# Editing a nanobody against an ArnR1-like protein

The target was an ArnR1-like winged helix-turn-helix domain-containing protein from Archaeoglobaceae.

Target sequence: MEKVKMYKSVTHYGSFKILCILANQPARFTEIMFKSELSPSVLNKLLKDLMSLDILAKDGNNKYYLTKKGERILELLLQLYDSI

Starting nanobody, numbered sequentially along the chain: EVQLVESGGGLVQPGRSLTLSCAASGFTLGNRVMGWYRQAPGKQRELVALIVLSLTKYADSVKGRFTISRDNAKNSIYLQMNSLRPEDTALYYCAKLERTGPSPFDVDPDYWGQGTQVTVSS

The predicted pose of the binder on its target:
Amino acid sequence: MEKVKMYKSVTHYGSFKILCILANQPARFTEIMFKSELSPSVLNKLLKDLMSLDILAKDGNNKYYLTKKGERILELLLQLYDSI
Amino acid sequence: EVQLVESGGGLVQPGRSLTLSCAASGFTLGNRVMGWYRQAPGKQRELVALIVLSLTKYADSVKGRFTISRDNAKNSIYLQMNSLRPEDTALYYCAKLERTGPSPFDVDPDYWGQGTQVTVSS
């Protein structure tokens, strides 16, 4: 997988929104869409990329949730957010 | 159901320290945003501190003196209060917050504890 392309997906503001939402609790696609204000196509693309990187996963109830790796990535993104 | 139980309040002299605890039950803290609020007599409840993962936000009046922390193993959050002042006298509430937007601190209180009283007086 092209690391530059995946880095762009991870650092996308839409990904930051998704990770912040899932930090609170696991959520289904429609809840993430409404709270993030992302289009379905952008959301689907970012979720796909984040899952392929094991940053988030989906449970048996179609709820997305942060993995341990996802928690570490969000921590880094929050540190960046706080530095601006 | 969801319960938040605060403890650690008391009567202390100015300049002393206290540590407040909040034990959560009915949900797992995880990475969710949590917070401490306080209400002084005759005043509205005000934000003291928020935490999401390791990112924290404080009211200006407590910056540098108070520290919020989280212990997921104990399903608890804490508020370390140093250099206490008479104006810190209030009923301190633990809050479970729900996300209202995509930014880290776009949140509103969802559930409250019953509060723990902190009185700072000489």
């Amino acid at each position: 997988m092209e690391k530059v392309k995946m880095y762009k997906s991870v650092t996308h503001y839409g990904s930051f929104k998704i990770l912040c939402i899932l930090a609170n609790q696991p959520a289904r696609f429609t809840e993430i869409m409404f709270k993030s204000e992302l289009s379905p196509s952008v959301l689907n693309k970012l979720l796909k990329d984040l899952m392929s990187l094991d940053i988030l996963a989906k449970d048996g109830n179609n709820k997305y949730y942060l993995t341990k790796k996802g928690e570490r990535i969000l921590e880094l993104l929050l540190q960046l957010y706080d530095s601006i | 159901e969801v319960q938040l139980v605060e403890s650690g309040g008391g009567l202390v002299q100015p300049g002393r320290s206290l540590t407040l605890s909040c034990a959560a039950s009915g949900f797992t803290l995880g990475n969710r945003v949590m917070g401490w609020y306080r209400q002084a007599p005759g005043k509205q409840r005000e934000l003291v501190a928020l935490i999401v993962l390791s990112l924290t936000k404080y009211a200006d009046s407590v910056k540098g003196r108070f520290t919020i922390s989280r212990d997921n193993a104990k399903n608890s959050i804490y508020l370390q209060m140093n250099s206490l002042r008479p104006e810190d006298t209030a009923l301190y509430y633990c809050a479970k917050l729900e996300r209202t937007g995509p930014s880290p601190f776009d949140v509103d209180p969802d559930y409250w504890g019953q509060g723990t009283q902190v009185t700072v007086s000489s």

All structures and binding outcomes here were predicted by computer rather than measured.

## Mutant 1: L55→Y, R99→L

Together, L55→Y in CDR2 and R99→L in CDR3 were expected to enhance affinity. The tyrosine kept leucine's packing against target L78 and D82, reached Q79, and added a hydrogen bond to D82, which a leucine side chain cannot make. Nearby, binder K57 gained a salt bridge to that same aspartate. Binder L99 still lay against target C20 and I21 but lacked arginine's hydrogen bond to the C20 backbone. Either edit could have contributed, and this mutant became the baseline.

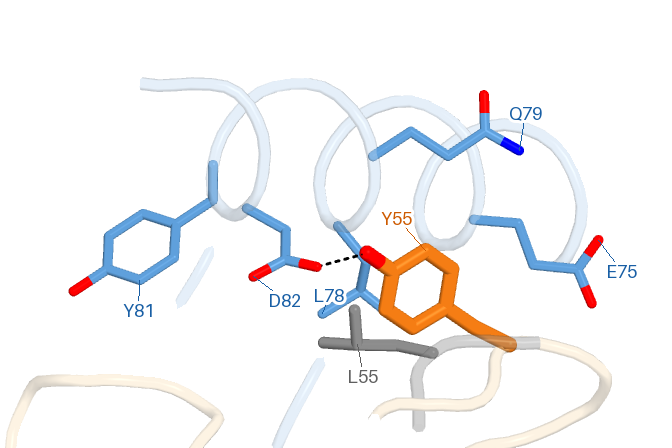
L55→Y beside target L78, Q79 and D82, with the old side chain gray, the new one orange and target residues blue. Each close-up shows one of several predicted models, with close polar atoms joined by dashes; the description keeps to bonds found in a majority of the models.

## Mutant 2: Y55→G, S103→G

The edits Y55→G and S103→G were computed to be unfavorable. No reliable bound structure emerged, so the new contacts were unknown. Binder S103 in CDR3 had only grazed target Y13 and Y81, making the loss of the ring and hydroxyl at position 55 a plausible cause, although glycine could also have loosened either loop.

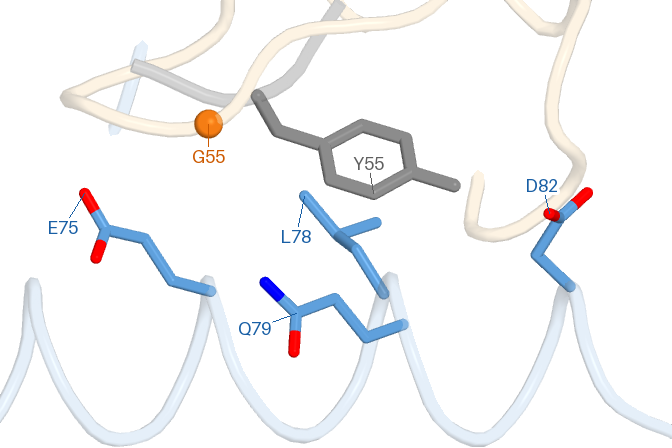
Y55→G beside target E75, L78, Q79 and D82.

## Mutant 3: L99→D, P102→L

Predicted affinity was essentially unchanged by L99→D and P102→L in CDR3. The aspartate traded packing on target C20 and I21 for a hydrogen bond to N24 and a salt bridge to K35, while approaching the like-charged E31. At binder position 102, a backbone hydrogen bond to target Y13 gave way to a faint contact with C20. Gains and losses may have cancelled, and neither edit was kept.

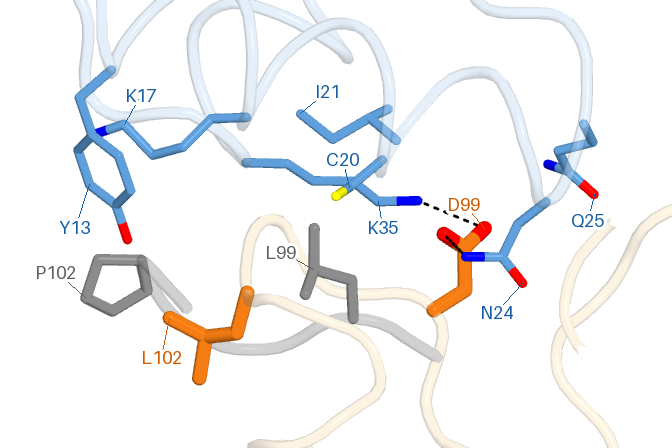
L99→D and P102→L near target Y13, C20, I21, N24 and K35.

## Mutant 4: R32→L, Y55→N

Combining R32→L in CDR1 with Y55→N was expected to reduce affinity. The nanobody could not be placed on the target with confidence, leaving only the old contacts as a guide. Binder R32 had been marginal to the interface, whereas Y55 had spanned target L78, Q79 and D82. Asparagine can form hydrogen bonds but was probably too short to cover that surface.

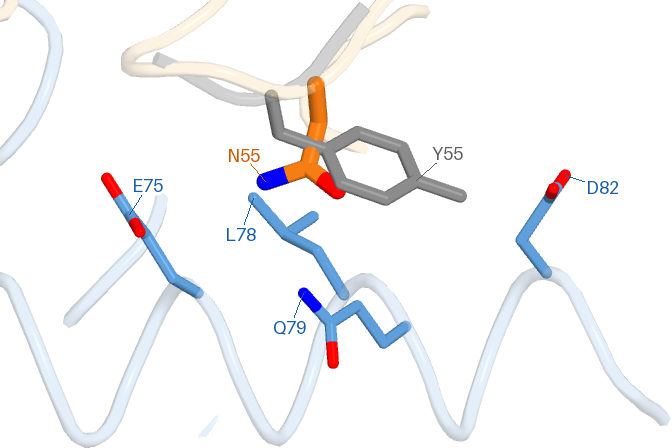
Y55→N alongside target L78, Q79 and D82.

## Mutant 5: V52→H, Y55→W

The CDR2 pair V52→H and Y55→W was computed to be unfavorable, and its binding geometry was uncertain. Histidine put a polar ring where valine had touched the hydrophobic target L78. Tryptophan kept position 55 aromatic, but it was bulkier and lacked tyrosine's hydroxyl. Either change might have spoiled the fit.

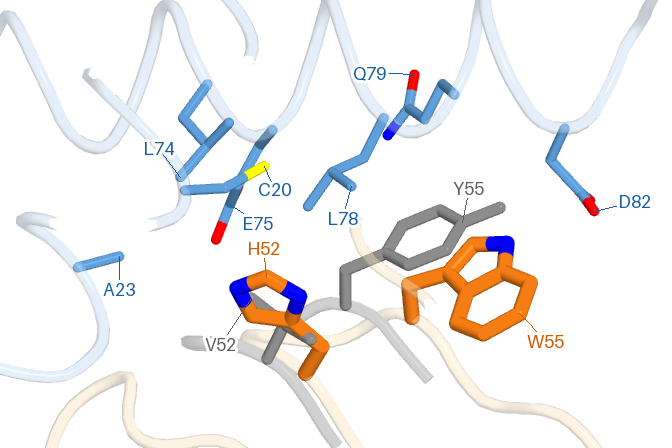
Y55→W and V52→H near target L74, E75, L78, Q79 and D82.

## Mutant 6: V52→I, E98→N, L99→I

The edits V52→I, E98→N and L99→I were expected to enhance affinity greatly. Binder I52 stayed against target L78 with a slightly larger hydrophobic side chain. Binder N98 rested on target N24, giving up glutamate's hydrogen bond there and its salt bridge to K35.

Binder I99 kept target C20, left I21 and formed a backbone hydrogen bond to N24, while binder V33 lost its own bond to that residue. Isoleucine branches close to the backbone and may have helped set the loop in this arrangement. All three edits entered the baseline.

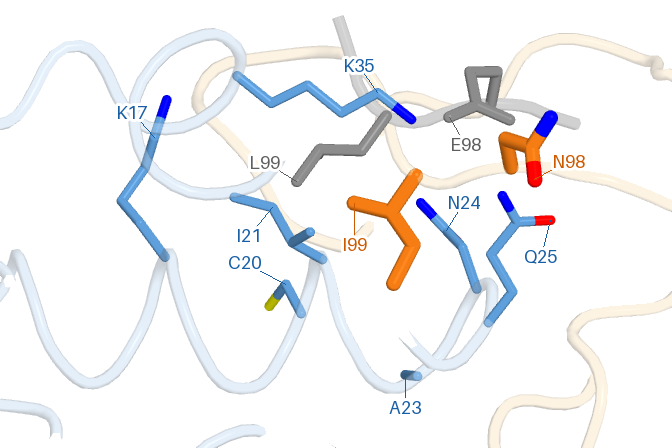
L99→I and E98→N near target C20, I21, N24 and K35.

## Mutant 7: K57→Y, P104→V

Introducing K57→Y in CDR2 and P104→V in CDR3 was computed to be strongly unfavorable. Lysine had packed against target D82 and paired with its charge, whereas the neutral tyrosine only brushed it. Valine lost proline's seat on target F16, L78 and Y81, and binder F105 lost packing too. Binder P102 picked up contacts with the target's aromatic residues, apparently without making up the difference.

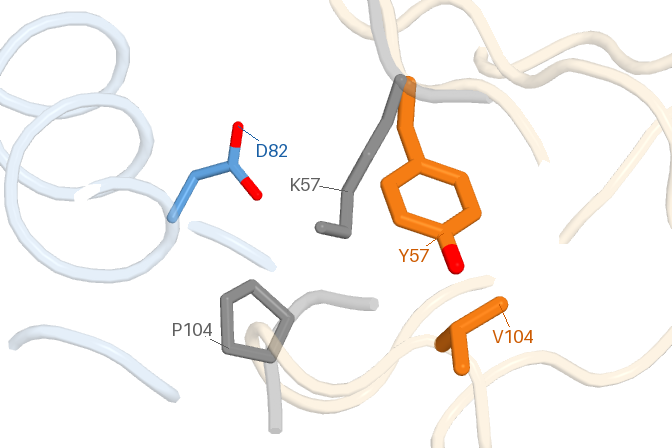
P104→V and K57→Y with target D82, the old binder overlaid on the new pose.

## Mutant 8: L53→G, I99→K

With L53→G in CDR2 and I99→K, a large reduction in affinity was expected. Leucine had lain across target E71, L74 and E75, and glycine had no side chain to fill that space. Lysine retained neither isoleucine's packing on target C20 nor its backbone bond to N24. Both loops thus lost contacts, and both losses may have mattered.

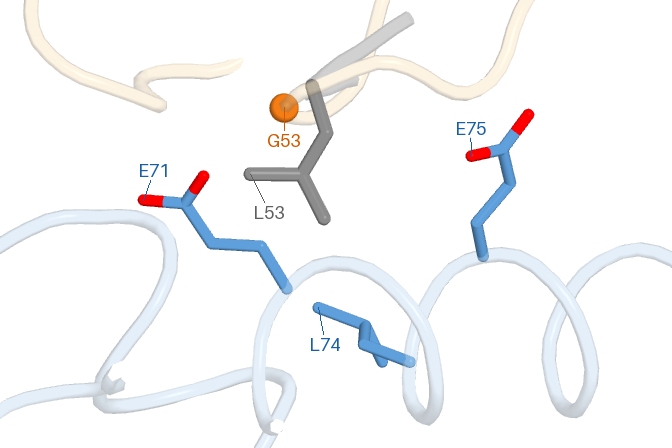
L53→G facing target E71, L74 and E75.

## Mutant 9: Y55→L, I99→L

The reversions Y55→L and I99→L were computed to be highly unfavorable. Binder L55 still touched target L78 and Q79 but no longer engaged D82, and binder I52 and K57 also lost packing. Binder L99 made the same kinds of contact as isoleucine. The visible damage therefore lay in CDR2, although a subtler cost of side-chain shape at position 99 remained possible.

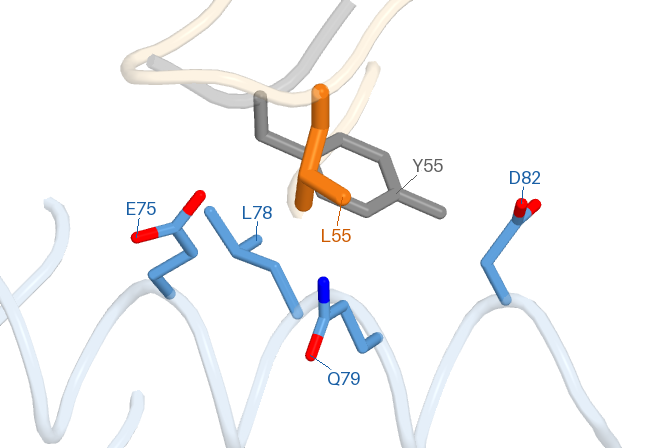
Y55→L beside target L78, Q79 and D82.

## Mutant 10: I52→V, N98→E

Restoring the original residues through I52→V and N98→E was expected to reduce affinity. Valine still met target L78, and glutamate kept the packing on target N24 while regaining the K35 salt bridge, so the contacts did not explain the decline. The comparison suggested that I52, N98 or both had contributed to the gain in mutant 6, and that an extra salt bridge need not improve a design.

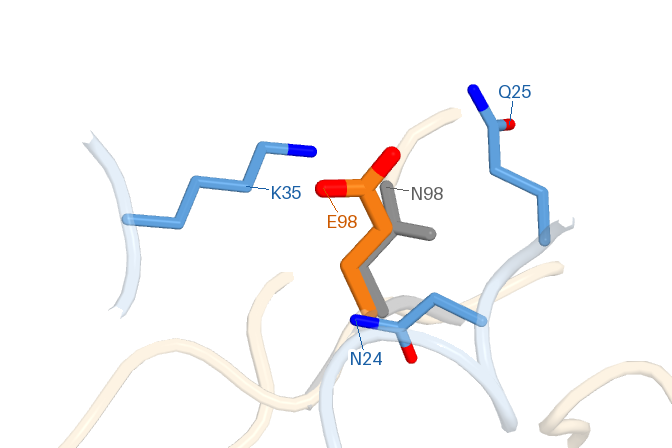
N98→E near target N24, Q25 and K35.

## Mutant 11: Y55→L, F105→T

Pairing Y55→L with F105→T in CDR3 was computed to be very unfavorable. The phenylalanine ring had covered target L78, Y81 and D82, where the small, polar threonine found no lasting contact. Binder L55 touched target E75, L78 and Q79 but lost D82. Removing both aromatic rings probably left this stretch of helix poorly covered.

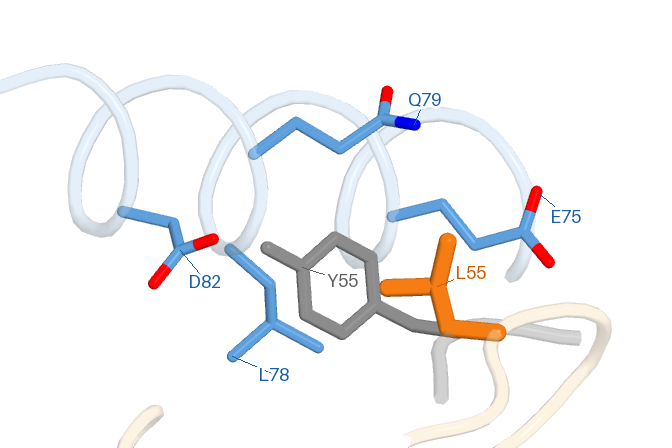
Y55→L against target E75, L78, Q79 and D82.

## Mutant 12: V33→P, S54→R

The combination of V33→P in CDR1 and S54→R in CDR2 was expected to enhance affinity. The contacts offered little explanation. Proline, like valine, only skimmed target A23 and N24, and arginine kept the backbone hydrogen bond to target E75 while losing serine's side-chain bond. Proline may have stiffened its loop, or the positive charge may have suited the acidic helix. Both edits were carried into the new baseline.

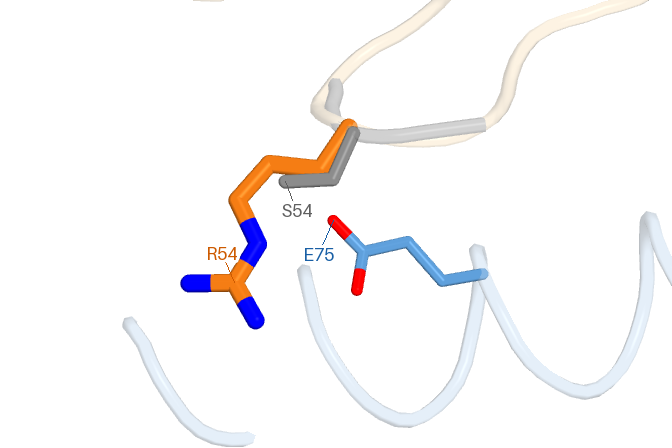
S54→R next to target E75.

## Mutant 13: I99→V, S103→G

Trimming CDR3 with I99→V and S103→G was expected to reduce affinity sharply. Although just one carbon smaller, valine lost both the packing on target C20 and the backbone bond to N24, suggesting that branching alone was not enough to hold this position. Glycine also retained only a trace of serine's contact with target Y81, so the cost could have been shared.

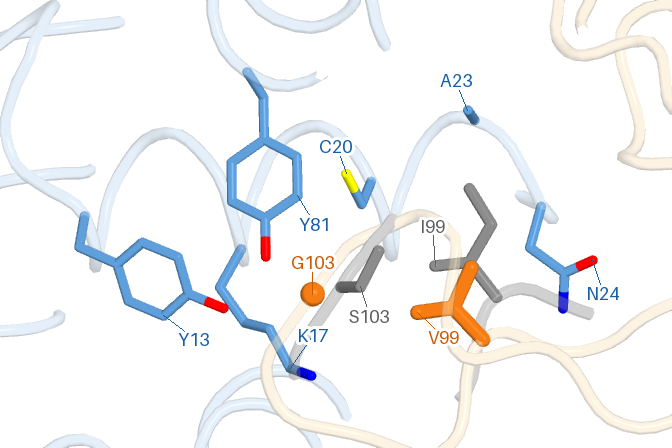
I99→V and S103→G near target Y13, C20, N24 and Y81.

## Mutant 14: R54→N, P104→I

The edits R54→N and P104→I were computed to be roughly neutral. Asparagine added packing and a side-chain hydrogen bond at target E75. Isoleucine left proline's site on target F16, L78 and Y81, and binder Y55 lost its bond to target D82. New contacts, including binder T100 on target I21, may have compensated, so neither P104 nor the Y55 hydrogen bond appeared indispensable. The baseline stayed as it was.

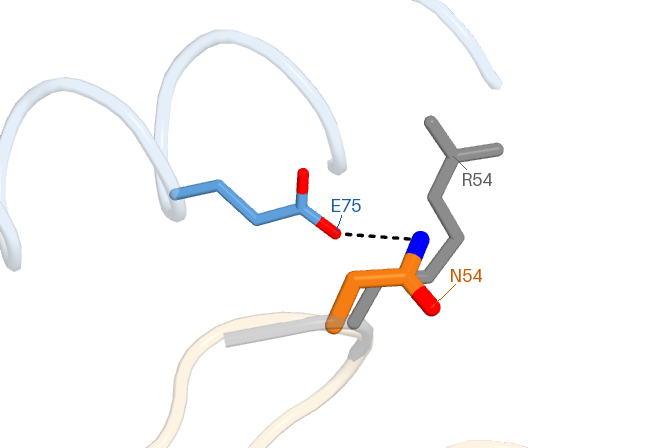
R54→N next to target E75.

## Mutant 15: R54→S, N98→Q, F105→T

A mutant carrying R54→S, N98→Q and F105→T was computed to be strongly unfavorable. Serine added a hydrogen bond to target E75 and glutamine did so at target N24, but threonine lost the ring's contacts with target L78, Y81 and D82. With binder Y55 retained this time, the result pointed toward a role for F105, though it did not isolate that edit.

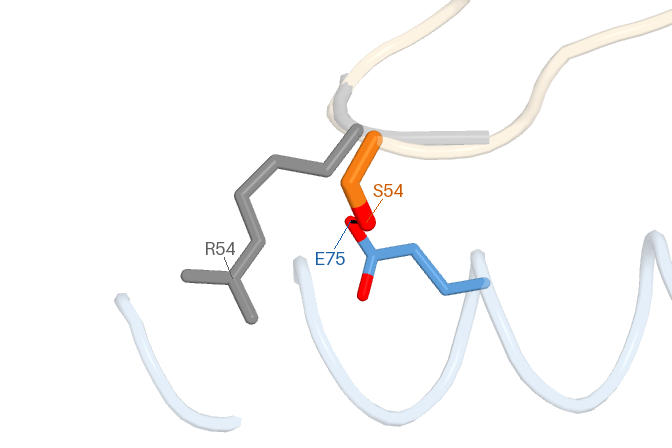
R54→S next to target E75.

## Mutant 16: Y55→L, F105→T

Repeated on the baseline containing P33 and R54, Y55→L and F105→T were again expected to reduce affinity greatly. Both positions let go of target D82, and binder P104 slipped off target F16 and Y81 as binder P102 took its place. The edits adopted in mutant 12 evidently could not substitute for the pair of rings.

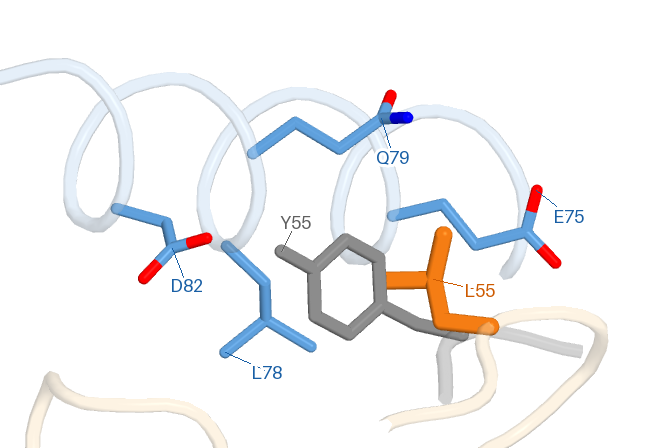
Y55→L alongside target E75, L78, Q79 and D82.

## Mutant 17: N31→Y, R54→K, P102→V

One edit in each CDR, N31→Y, R54→K and P102→V, gave a mutant computed to be unfavorable. Tyrosine replaced asparagine's hydrogen bond to target E71 with packing alone. Lysine kept the backbone bond to target E75 and added packing there, while binder position 102 remained peripheral. The lost hydrogen bond was one possible cause.

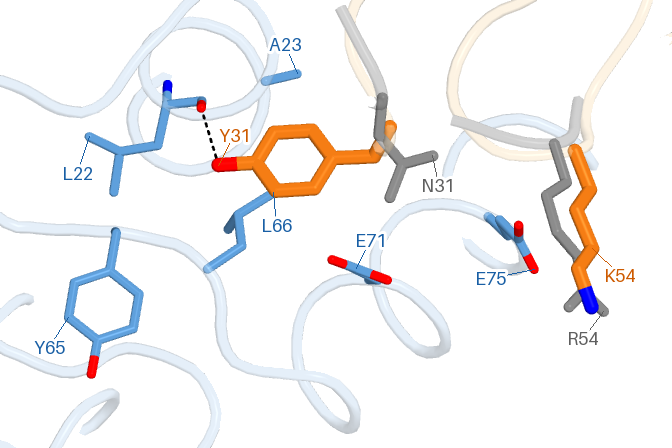
N31→Y and R54→K near target A23, E71 and E75.

## Mutant 18: R32→L, R54→V, I99→Q

The edits R32→L, R54→V and I99→Q were expected to reduce affinity substantially. Leucine gained packing on target N24, but valine touched target E75 without the former backbone bond. Glutamine lost isoleucine's hold on target C20 and N24. As with lysine and valine at position 99, binder N98 also stopped packing on target N24, suggesting that these neighbors were positioned together.

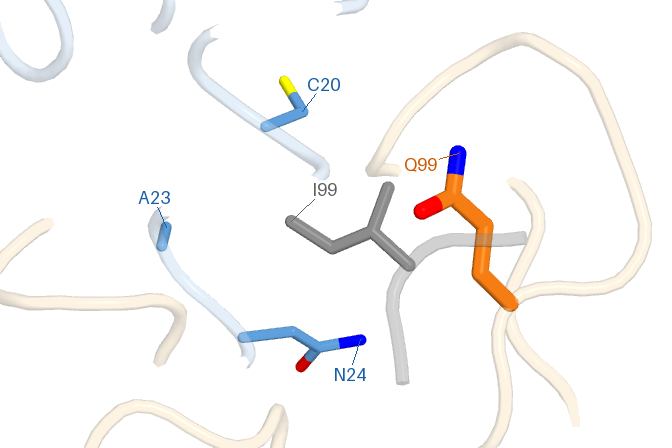
I99→Q near target C20, A23 and N24.

## Mutant 19: R32→Q, P33→D, R54→S

Taken together, R32→Q, P33→D and R54→S were computed to be highly unfavorable. Binder Q32 and D33 both formed hydrogen bonds with target N24, and serine regained its side-chain bond to target E75. However, target N24 lost its packing with binder N98 and its bond to the binder I99 backbone. CDR1 may have engaged this residue at the expense of a better arrangement with CDR3, and the edits were discarded.

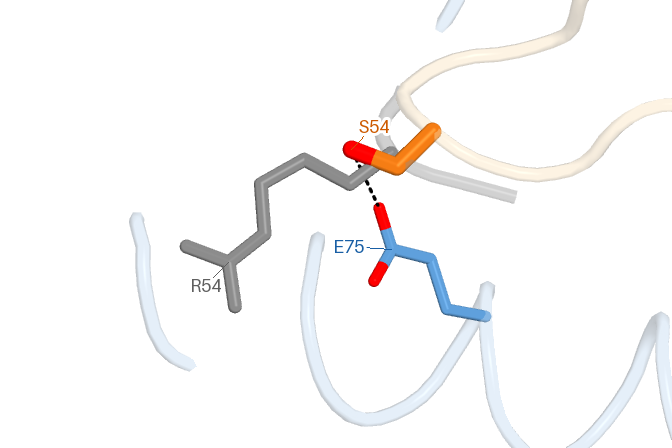
R54→S beside target E75.

## The resulting design and the target's preferences

Mutant 12 was the best design overall, with predicted binding far stronger than that of the starting nanobody. It carried V33→P, V52→I, S54→R, L55→Y, E98→N and R99→I, and its interface was modelled with confidence.

Final sequence: EVQLVESGGGLVQPGRSLTLSCAASGFTLGNRPMGWYRQAPGKQRELVALIILRYTKYADSVKGRFTISRDNAKNSIYLQMNSLRPEDTALYYCAKLNITGPSPFDVDPDYWGQGTQVTVSS

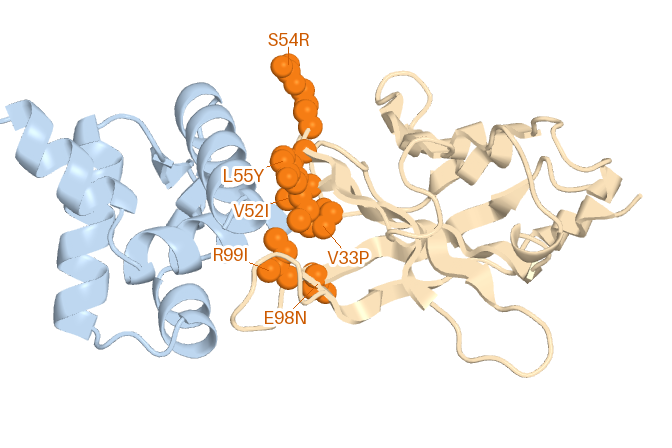
The final complex, with the target pale blue, the binder pale orange and side chains that differ from the start shown as orange spheres.

Along the target helix from E71 to D82, the predictions favored hydrophobic packing bordered by partners for the acidic residues. Aliphatic side chains at binder positions 52 and 53 covered target L78 and L74, respectively. Tyrosine at binder position 55 and phenylalanine at 105 both lay against target L78 and D82, and lysine at 57 supplied a complementary charge. Binder N31 and the backbone of R54 provided hydrogen bonds to target E71 and E75.

At target C20 and N24, the predictions favored a binder with isoleucine at 99 and a neutral asparagine at 98. Binder S103 and P104 covered the aromatic patch around target Y81, although the proline was replaceable in one combination.

The predictions argued against replacing binder Y55, stripping the large side chains from L53 or F105, substituting I99, or adding polar CDR1 residues that compete for target N24. Because edits always came in groups, these preferences remained inferences. Across the mutants, added hydrogen bonds and salt bridges did not reliably improve predicted affinity, and the favored designs kept both CDR2 and CDR3 packed against the target.